User: How does this nanobody sit on its target, a MaoC-like domain-containing protein from Myxococcota?

Target: MPIPDDFEQESLYAPSQWYVHDVLEIDRDGDRVVALIDTNRIGELVEAQRPWPGHEPHLPGAVAIQVTGTLGNLHALYVLGLKASEGWVGYGTHVRDARFRKMGRIGPPIHATLTATRKRQMQGVWFVNYRFVFEQDGEPVYESEQTAAWRRHPGAAS

Starting binder: QVQLQESGGGLVQAGGSLRLSCAASGITVSTNILAWYRQTPGKQRERIAIIRLSGKINYVDSVKGRFTISRDDAKNTMYLQMNSLIPEDTAVYYCNLVKPSEFSPSEFWGRGTQVTVSS

The two are predicted to dock like this:
Amino acid sequence: MPIPDDFEQESLYAPSQWYVHDVLEIDRDGDRVVALIDTNRIGELVEAQRPWPGHEPHLPGAVAIQVTGTLGNLHALYVLGLKASEGWVGYGTHVRDARFRKMGRIGPPIHATLTATRKRQMQGVWFVNYRFVFEQDGEPVYESEQTAAWRRHPGAAS
Amino acid sequence: QVQLQESGGGLVQAGGSLRLSCAASGITVSTNILAWYRQTPGKQRERIAIIRLSGKINYVDSVKGRFTISRDDAKNTMYLQMNSLIPEDTAVYYCNLVKPSEFSPSEFWGRGTQVTVSS
Repeated sequence: MPIPDDFEQESLYAPSQWYVHDVLEIDRDGDRVVALIDTNRIGELVEAQRPWPGHEPHLPGAVAIQVTGTLGNLHALYVLGLKASEGWVGYGTHVRDARFRKMGRIGPPIHATLTATRKRQMQGVWFVNYRFVFEQDGEPVYESEQTAAWRRHPGAAS
Repeated sequence: QVQLQESGGGLVQAGGSLRLSCAASGITVSTNILAWYRQTPGKQRERIAIIRLSGKINYVDSVKGRFTISRDDAKNTMYLQMNSLIPEDTAVYYCNLVKPSEFSPSEFWGRGTQVTVSS
């Protein structure tokens, strides 16, 4: 399935900054999102990499972090039902245990998995803990534990 | 130990048909995301067909209407039926299985099988 049709209407970033090119699964019962990064369509952040010796084209760390945000947005919208059009926005609060296990290469696809390991609502705010694992050619290239807070700003739609 | 083994490749004349098979061992095809990729020399690997966990199937435009992805859960095998082959279909074809999991490993590849379409 390509990116769901209504994600552009509700996403916190424009499509050029998603860096996710397909959604393979959204599992509401397991709180899991599996997506694909087409490393050949990352664009400027790869194209700007200077070809110094030993500096081969690779997945930028900034893109990996941005993808965790896109996955969090997909989970918030399609699992938690949190729509930006209804005033919901989310912000990362912590990034823990981020590891760049192996350099992500340009060419082979990367499969990126979010699992929400804890979620709770307190005083109208959703607090979510995530685990991220990105793999390329069967090997981990990025993993982290992260948290976010999602808050409703009722002036937008109510 | 998870293993994916492609078969059914070979040389075929334009307009002909081939059926590729990918036998899985150590993992089941029925509970996972299944795909076929292909790669020509000097070009990037392209996903051409996918069966999602929901059972929904997608194809890239260049093969839509000519190729059919399927699976046989009893034989633990996925297939790619390729009809109306053209020389541009010449490539190494790879099967791919993605197991959604919070722990590695979560994706597996076959070694590939060559398909050559002669004019």

Reply: It has no reliable placement. Every structure and binding outcome here is a prediction, with no affinity measurement behind it. Residues are numbered sequentially along each chain, not by an antibody scheme.

User: What does the first trial, N to S at position 58 in CDR2, do?

Reply: The variant is predicted to bind more weakly, so the start remains the incumbent, our best so far. Neither has a dependable pose to explain why.

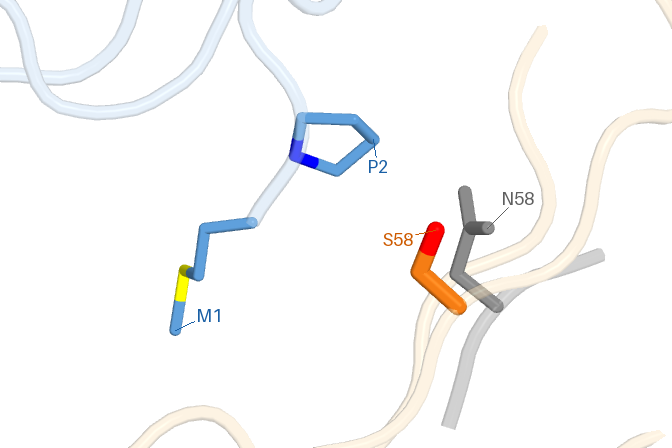
N to S at position 58, with the old side chain gray, the new orange, and target M1 and P2 blue. Here and below, any dashes link polar atoms that lie close in one sampled model; only those that persist from model to model count as bonds in the text.

User: And R to N at position 52 with N to Q at position 58?

Reply: Weaker binding is predicted, and both CDR2 mutations are dropped. Placement stays uncertain, leaving the cause unknown.

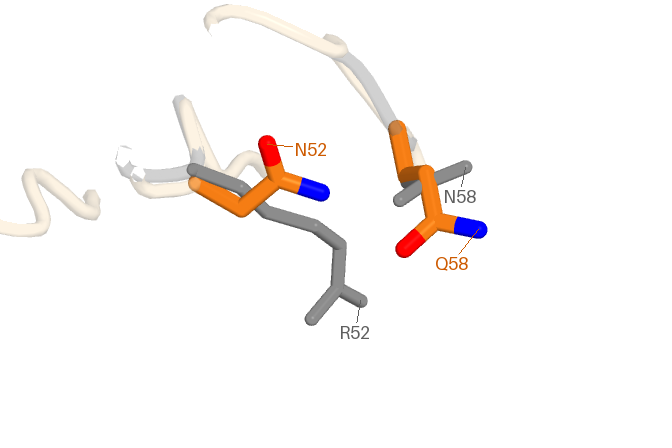
R to N at position 52 and N to Q at position 58, with the old binder overlaid on the new pose.

User: What about E to S at position 107, in CDR3?

Reply: This is predicted to bind more tightly and becomes the incumbent. A pose emerges in which the serine hydrogen-bonds to target E135 and the backbone of G138. The old glutamate was probably repelled by this acidic patch.

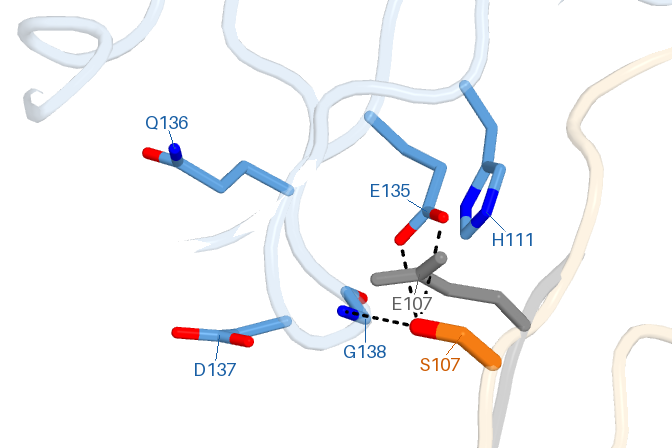
E to S at position 107, beside target H111, E135, D137 and G138.

User: E to R at position 102?

Reply: It is predicted to bind much more weakly and is set aside. The CDR3 glutamate used its backbone to hydrogen-bond to target T115; with arginine, the pose becomes unreliable. That backbone contact doesn't explain the loss.

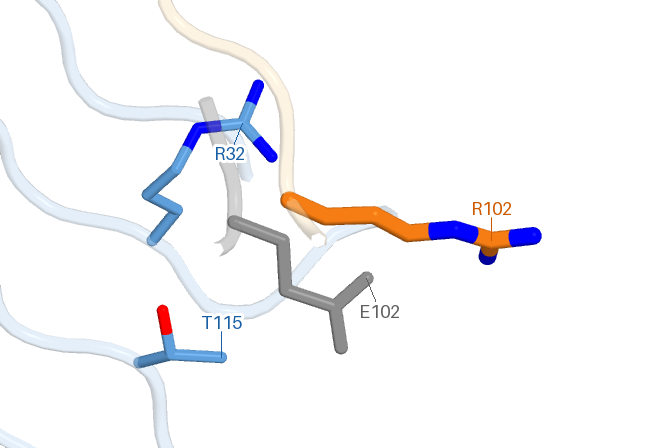
E to R at position 102, near target R32 and T115.

User: N to M at position 58 with S to Y at position 101?

Reply: Predicted binding is far weaker, so the incumbent stays. Binder N58 only grazed target P2, and binder S101 brushed target R32 and T113. The variant has no clear placement, perhaps through added bulk, though neither mutation can be singled out.

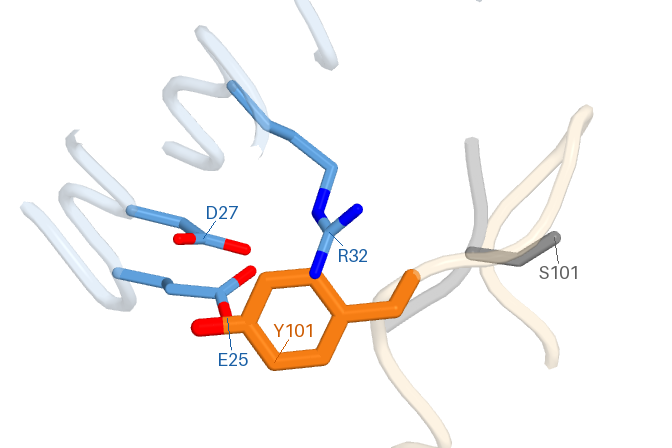
S to Y at position 101, overlaid on the earlier pose near target E25, D27 and R32.

User: P to V at position 100 with E to R at position 102?

Reply: The pair is predicted to bind more tightly, and both carry forward. Proline lay against target E25, whereas valine rests on target R32. Position 102 keeps its backbone bond, binder S104 now meets target V133, and binder W109 hydrogen-bonds to target D137. Since arginine alone fared badly, valine apparently accommodates it, possibly by relaxing CDR3.

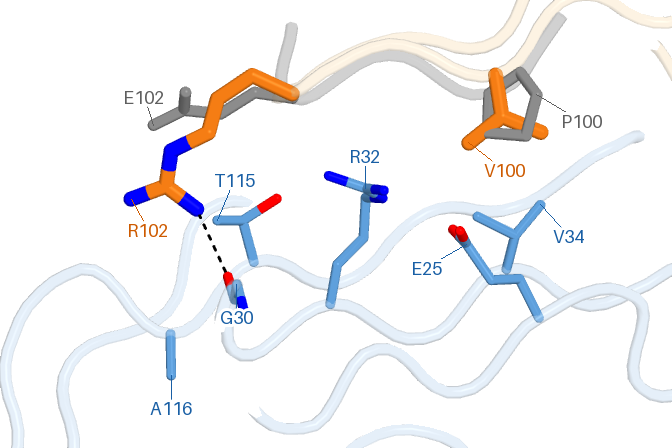
P to V at position 100 and E to R at position 102, with target E25, R32, V34 and T115.

User: R to I at position 52?

Reply: That design is expected to bind much more weakly and is discarded. Arginine formed a salt bridge with target D22, hydrogen-bonded to the target's V23 backbone and leaned on its P2. Isoleucine's side chain offers neither polar interaction, plausibly why the pose is lost.

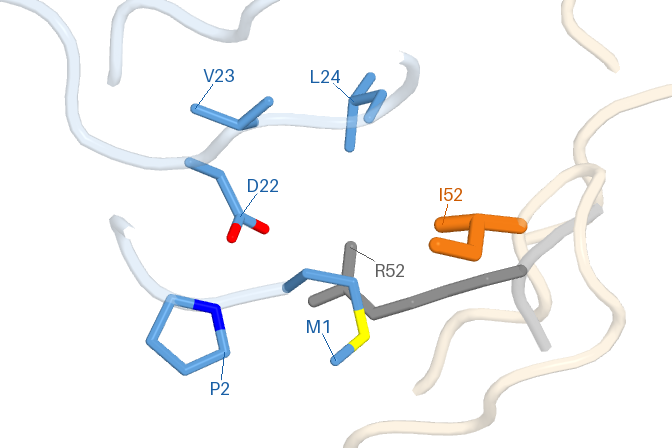
R to I at position 52, facing target P2, D22 and V23.

User: S to Y at position 101 with S to N at position 107?

Reply: Far weaker binding is predicted, and neither is kept. Binder S101 skimmed target R32, while binder S107 bonded to target E135 and G138. No trustworthy pose remains; either larger side chain might crowd the loop.

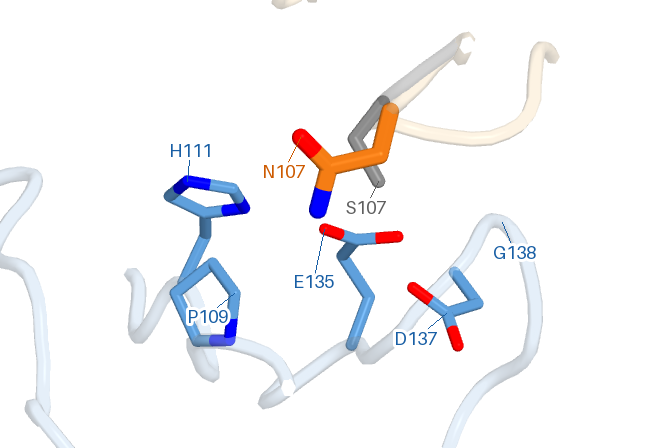
S to N at position 107, overlaid on the earlier pose beside target H111, E135 and G138.

User: R to W at position 52 with S to H at position 107?

Reply: This variant is predicted to bind far more weakly, leaving the incumbent in place. Its placement is unresolved. Rings replace both the charge paired with target D22 and the hydroxyl bonded to target E135, and either loss could matter.

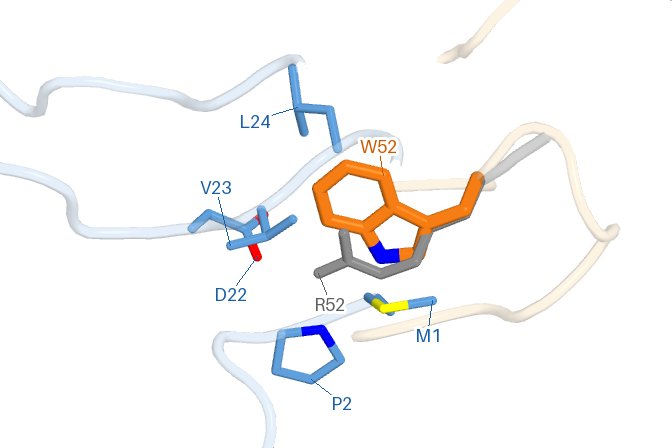
R to W at position 52, overlaid on the earlier pose near target P2, D22 and V23.

User: S to P at position 106?

Reply: The prediction is much weaker binding, so serine stays. It made only glancing contact with target E135, yet proline leaves no settled pose. Its ring may restrict the CDR3 backbone unfavorably.

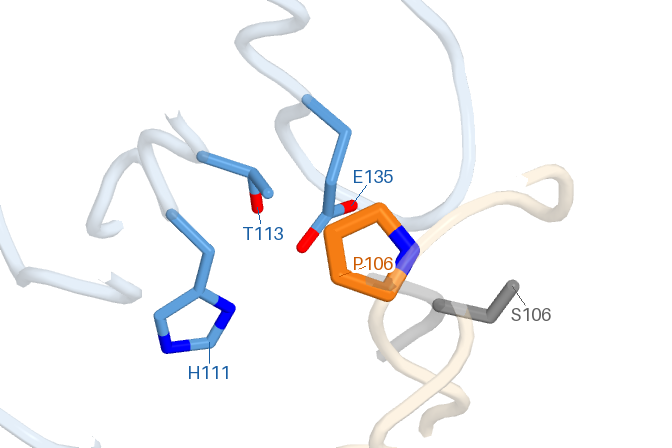
S to P at position 106, near target H111, T113 and E135.

User: R to L at position 52 with R to K at position 102?

Reply: The design is modelled to bind much more weakly and is dropped. The arginines bonded to target D22, V23 and T115; now placement is uncertain. Losing the salt bridge at 52 seems the likelier cause, given the isoleucine trial, but lysine's effect isn't isolated.

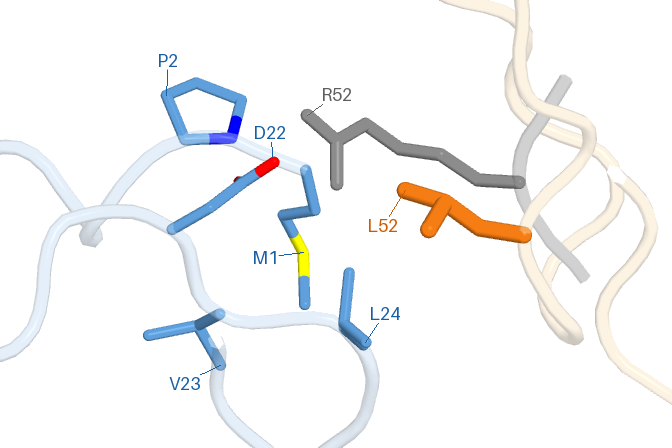
R to L at position 52, beside target P2, D22 and V23.

User: P to A at position 105?

Reply: It is predicted to bind much more tightly and becomes the incumbent. Proline sat against target H111 and E135; alanine instead hydrogen-bonds through its backbone to target T113. Binder S101 gains a backbone bond to target R32, although binder S107 loses its earlier bonds. Restoring the backbone NH that proline lacks may help CDR3 settle along the target's strand.

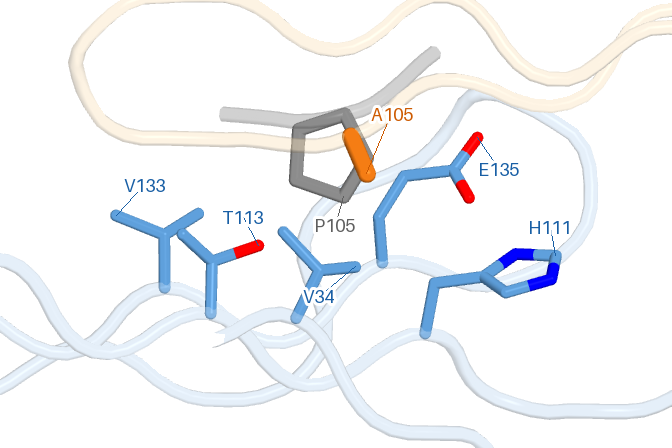
P to A at position 105, with target H111, T113 and E135.

User: R to K at position 52 with S to P at position 104?

Reply: Predicted binding is about the same, so the incumbent holds. Lysine preserves the bonds to target D22 and V23 but loses target M1, while proline, like serine, contacts target V133. Gains elsewhere, including binder R45's salt bridge to target D137, may offset contacts lost by binder L53, V100 and R102.

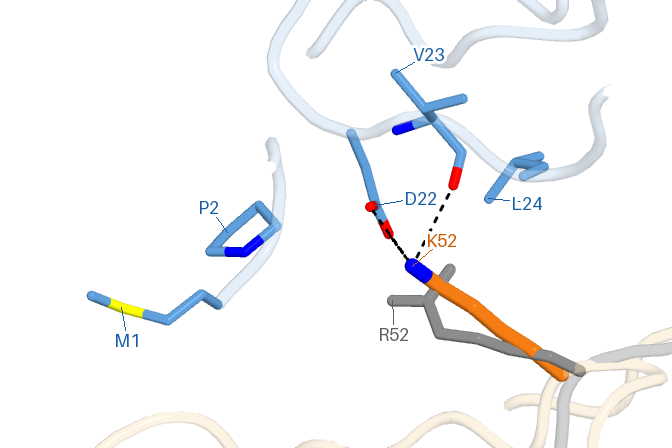
R to K at position 52, facing target M1, D22 and V23.

User: R to D at position 102?

Reply: This is predicted to bind more weakly, so arginine stays. The backbone bond to target T115 survives, but the bond to the target's G30 backbone goes, presumably because aspartate lacks arginine's reach and hydrogen-bond donors.

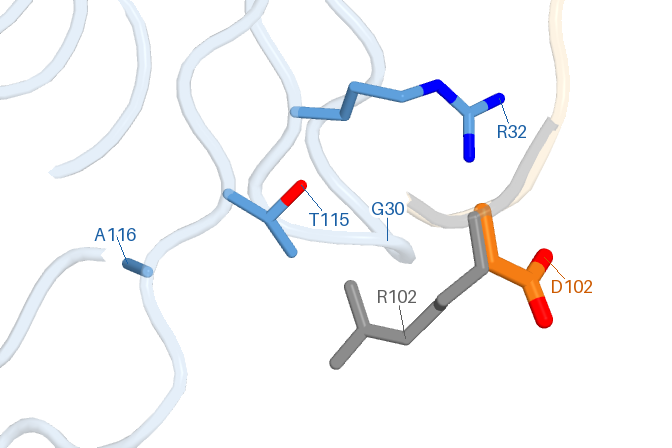
R to D at position 102, near target G30, R32 and T115.

User: A to L at position 105?

Reply: Much weaker binding is expected, and alanine is retained. Leucine presses against target H111, T113 and E135, and binder S107 regains its earlier bonds. However, the backbone bonds to target T113 and R32 disappear, as does binder S104's contact with target V133. The bulk probably props the loop away from the strands.

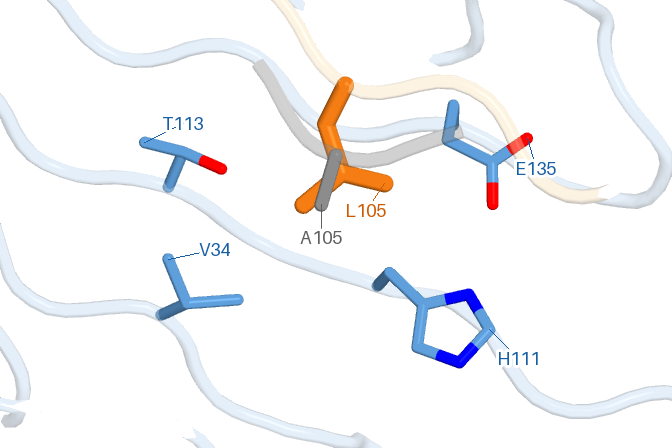
A to L at position 105, among target H111, T113 and E135.

User: F to D at position 103?

Reply: Binding is predicted to be essentially unchanged, and the incumbent stands. This CDR3 phenylalanine lay on target T115 and R131, whereas aspartate forms a salt bridge with R131. Binder R102 gains a backbone bond to target R32 while binder A105 loses its bond to target T113, apparently an even trade.

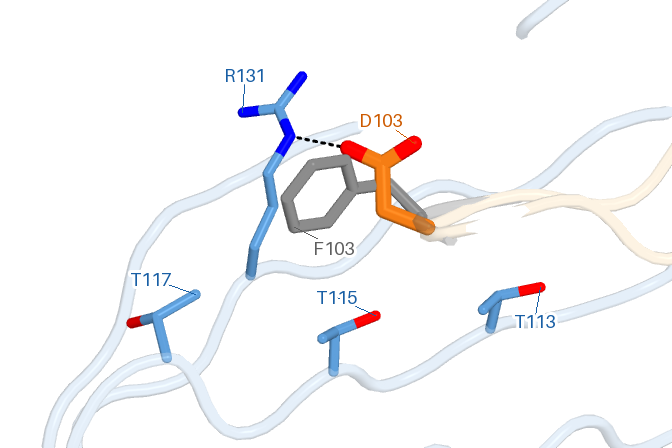
F to D at position 103, beside target T115 and R131.

User: Which design is best overall?

Reply: The one combining P to V at position 100, E to R at position 102, P to A at position 105 and E to S at position 107. It is predicted to bind much more tightly than the start, with a confidently modelled interface.

Final binder: QVQLQESGGGLVQAGGSLRLSCAASGITVSTNILAWYRQTPGKQRERIAIIRLSGKINYVDSVKGRFTISRDDAKNTMYLQMNSLIPEDTAVYYCNLVKVSRFSASSFWGRGTQVTVSS

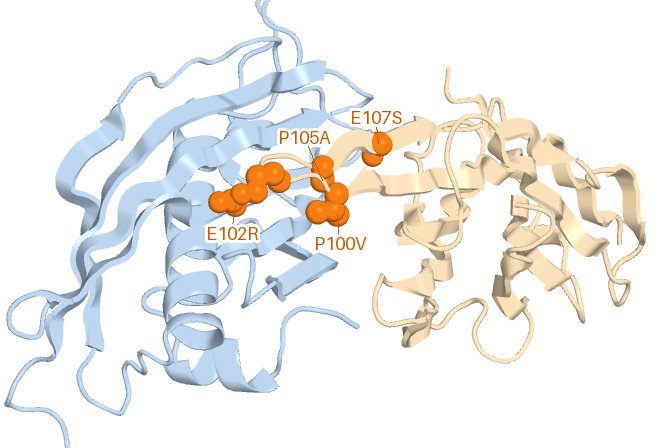
The final complex, with the target pale blue, the binder pale orange and mutated side chains as orange spheres.

User: What does this target want from a binder?

Reply: The predictions favor a CDR3 lying close along the target's strands, with binder positions 101, 102, 105 and 107 making backbone bonds to target R32, T115, T113 and E135, respectively. They prefer a small alanine at 105, a neutral serine at 107 bonding to target H111, and a long arginine at 102 when valine occupies 100. Position 103 accepts either a ring or an acid against target R131.

In CDR2, they favor a positive charge at 52 facing target D22, which binder R47 also engages. The framework's aromatic Y37 and W109 rest on target P109.

They disfavor uncharged replacements at 52, aspartate at 102, proline or leucine at 105, proline at 106 and glutamate at 107.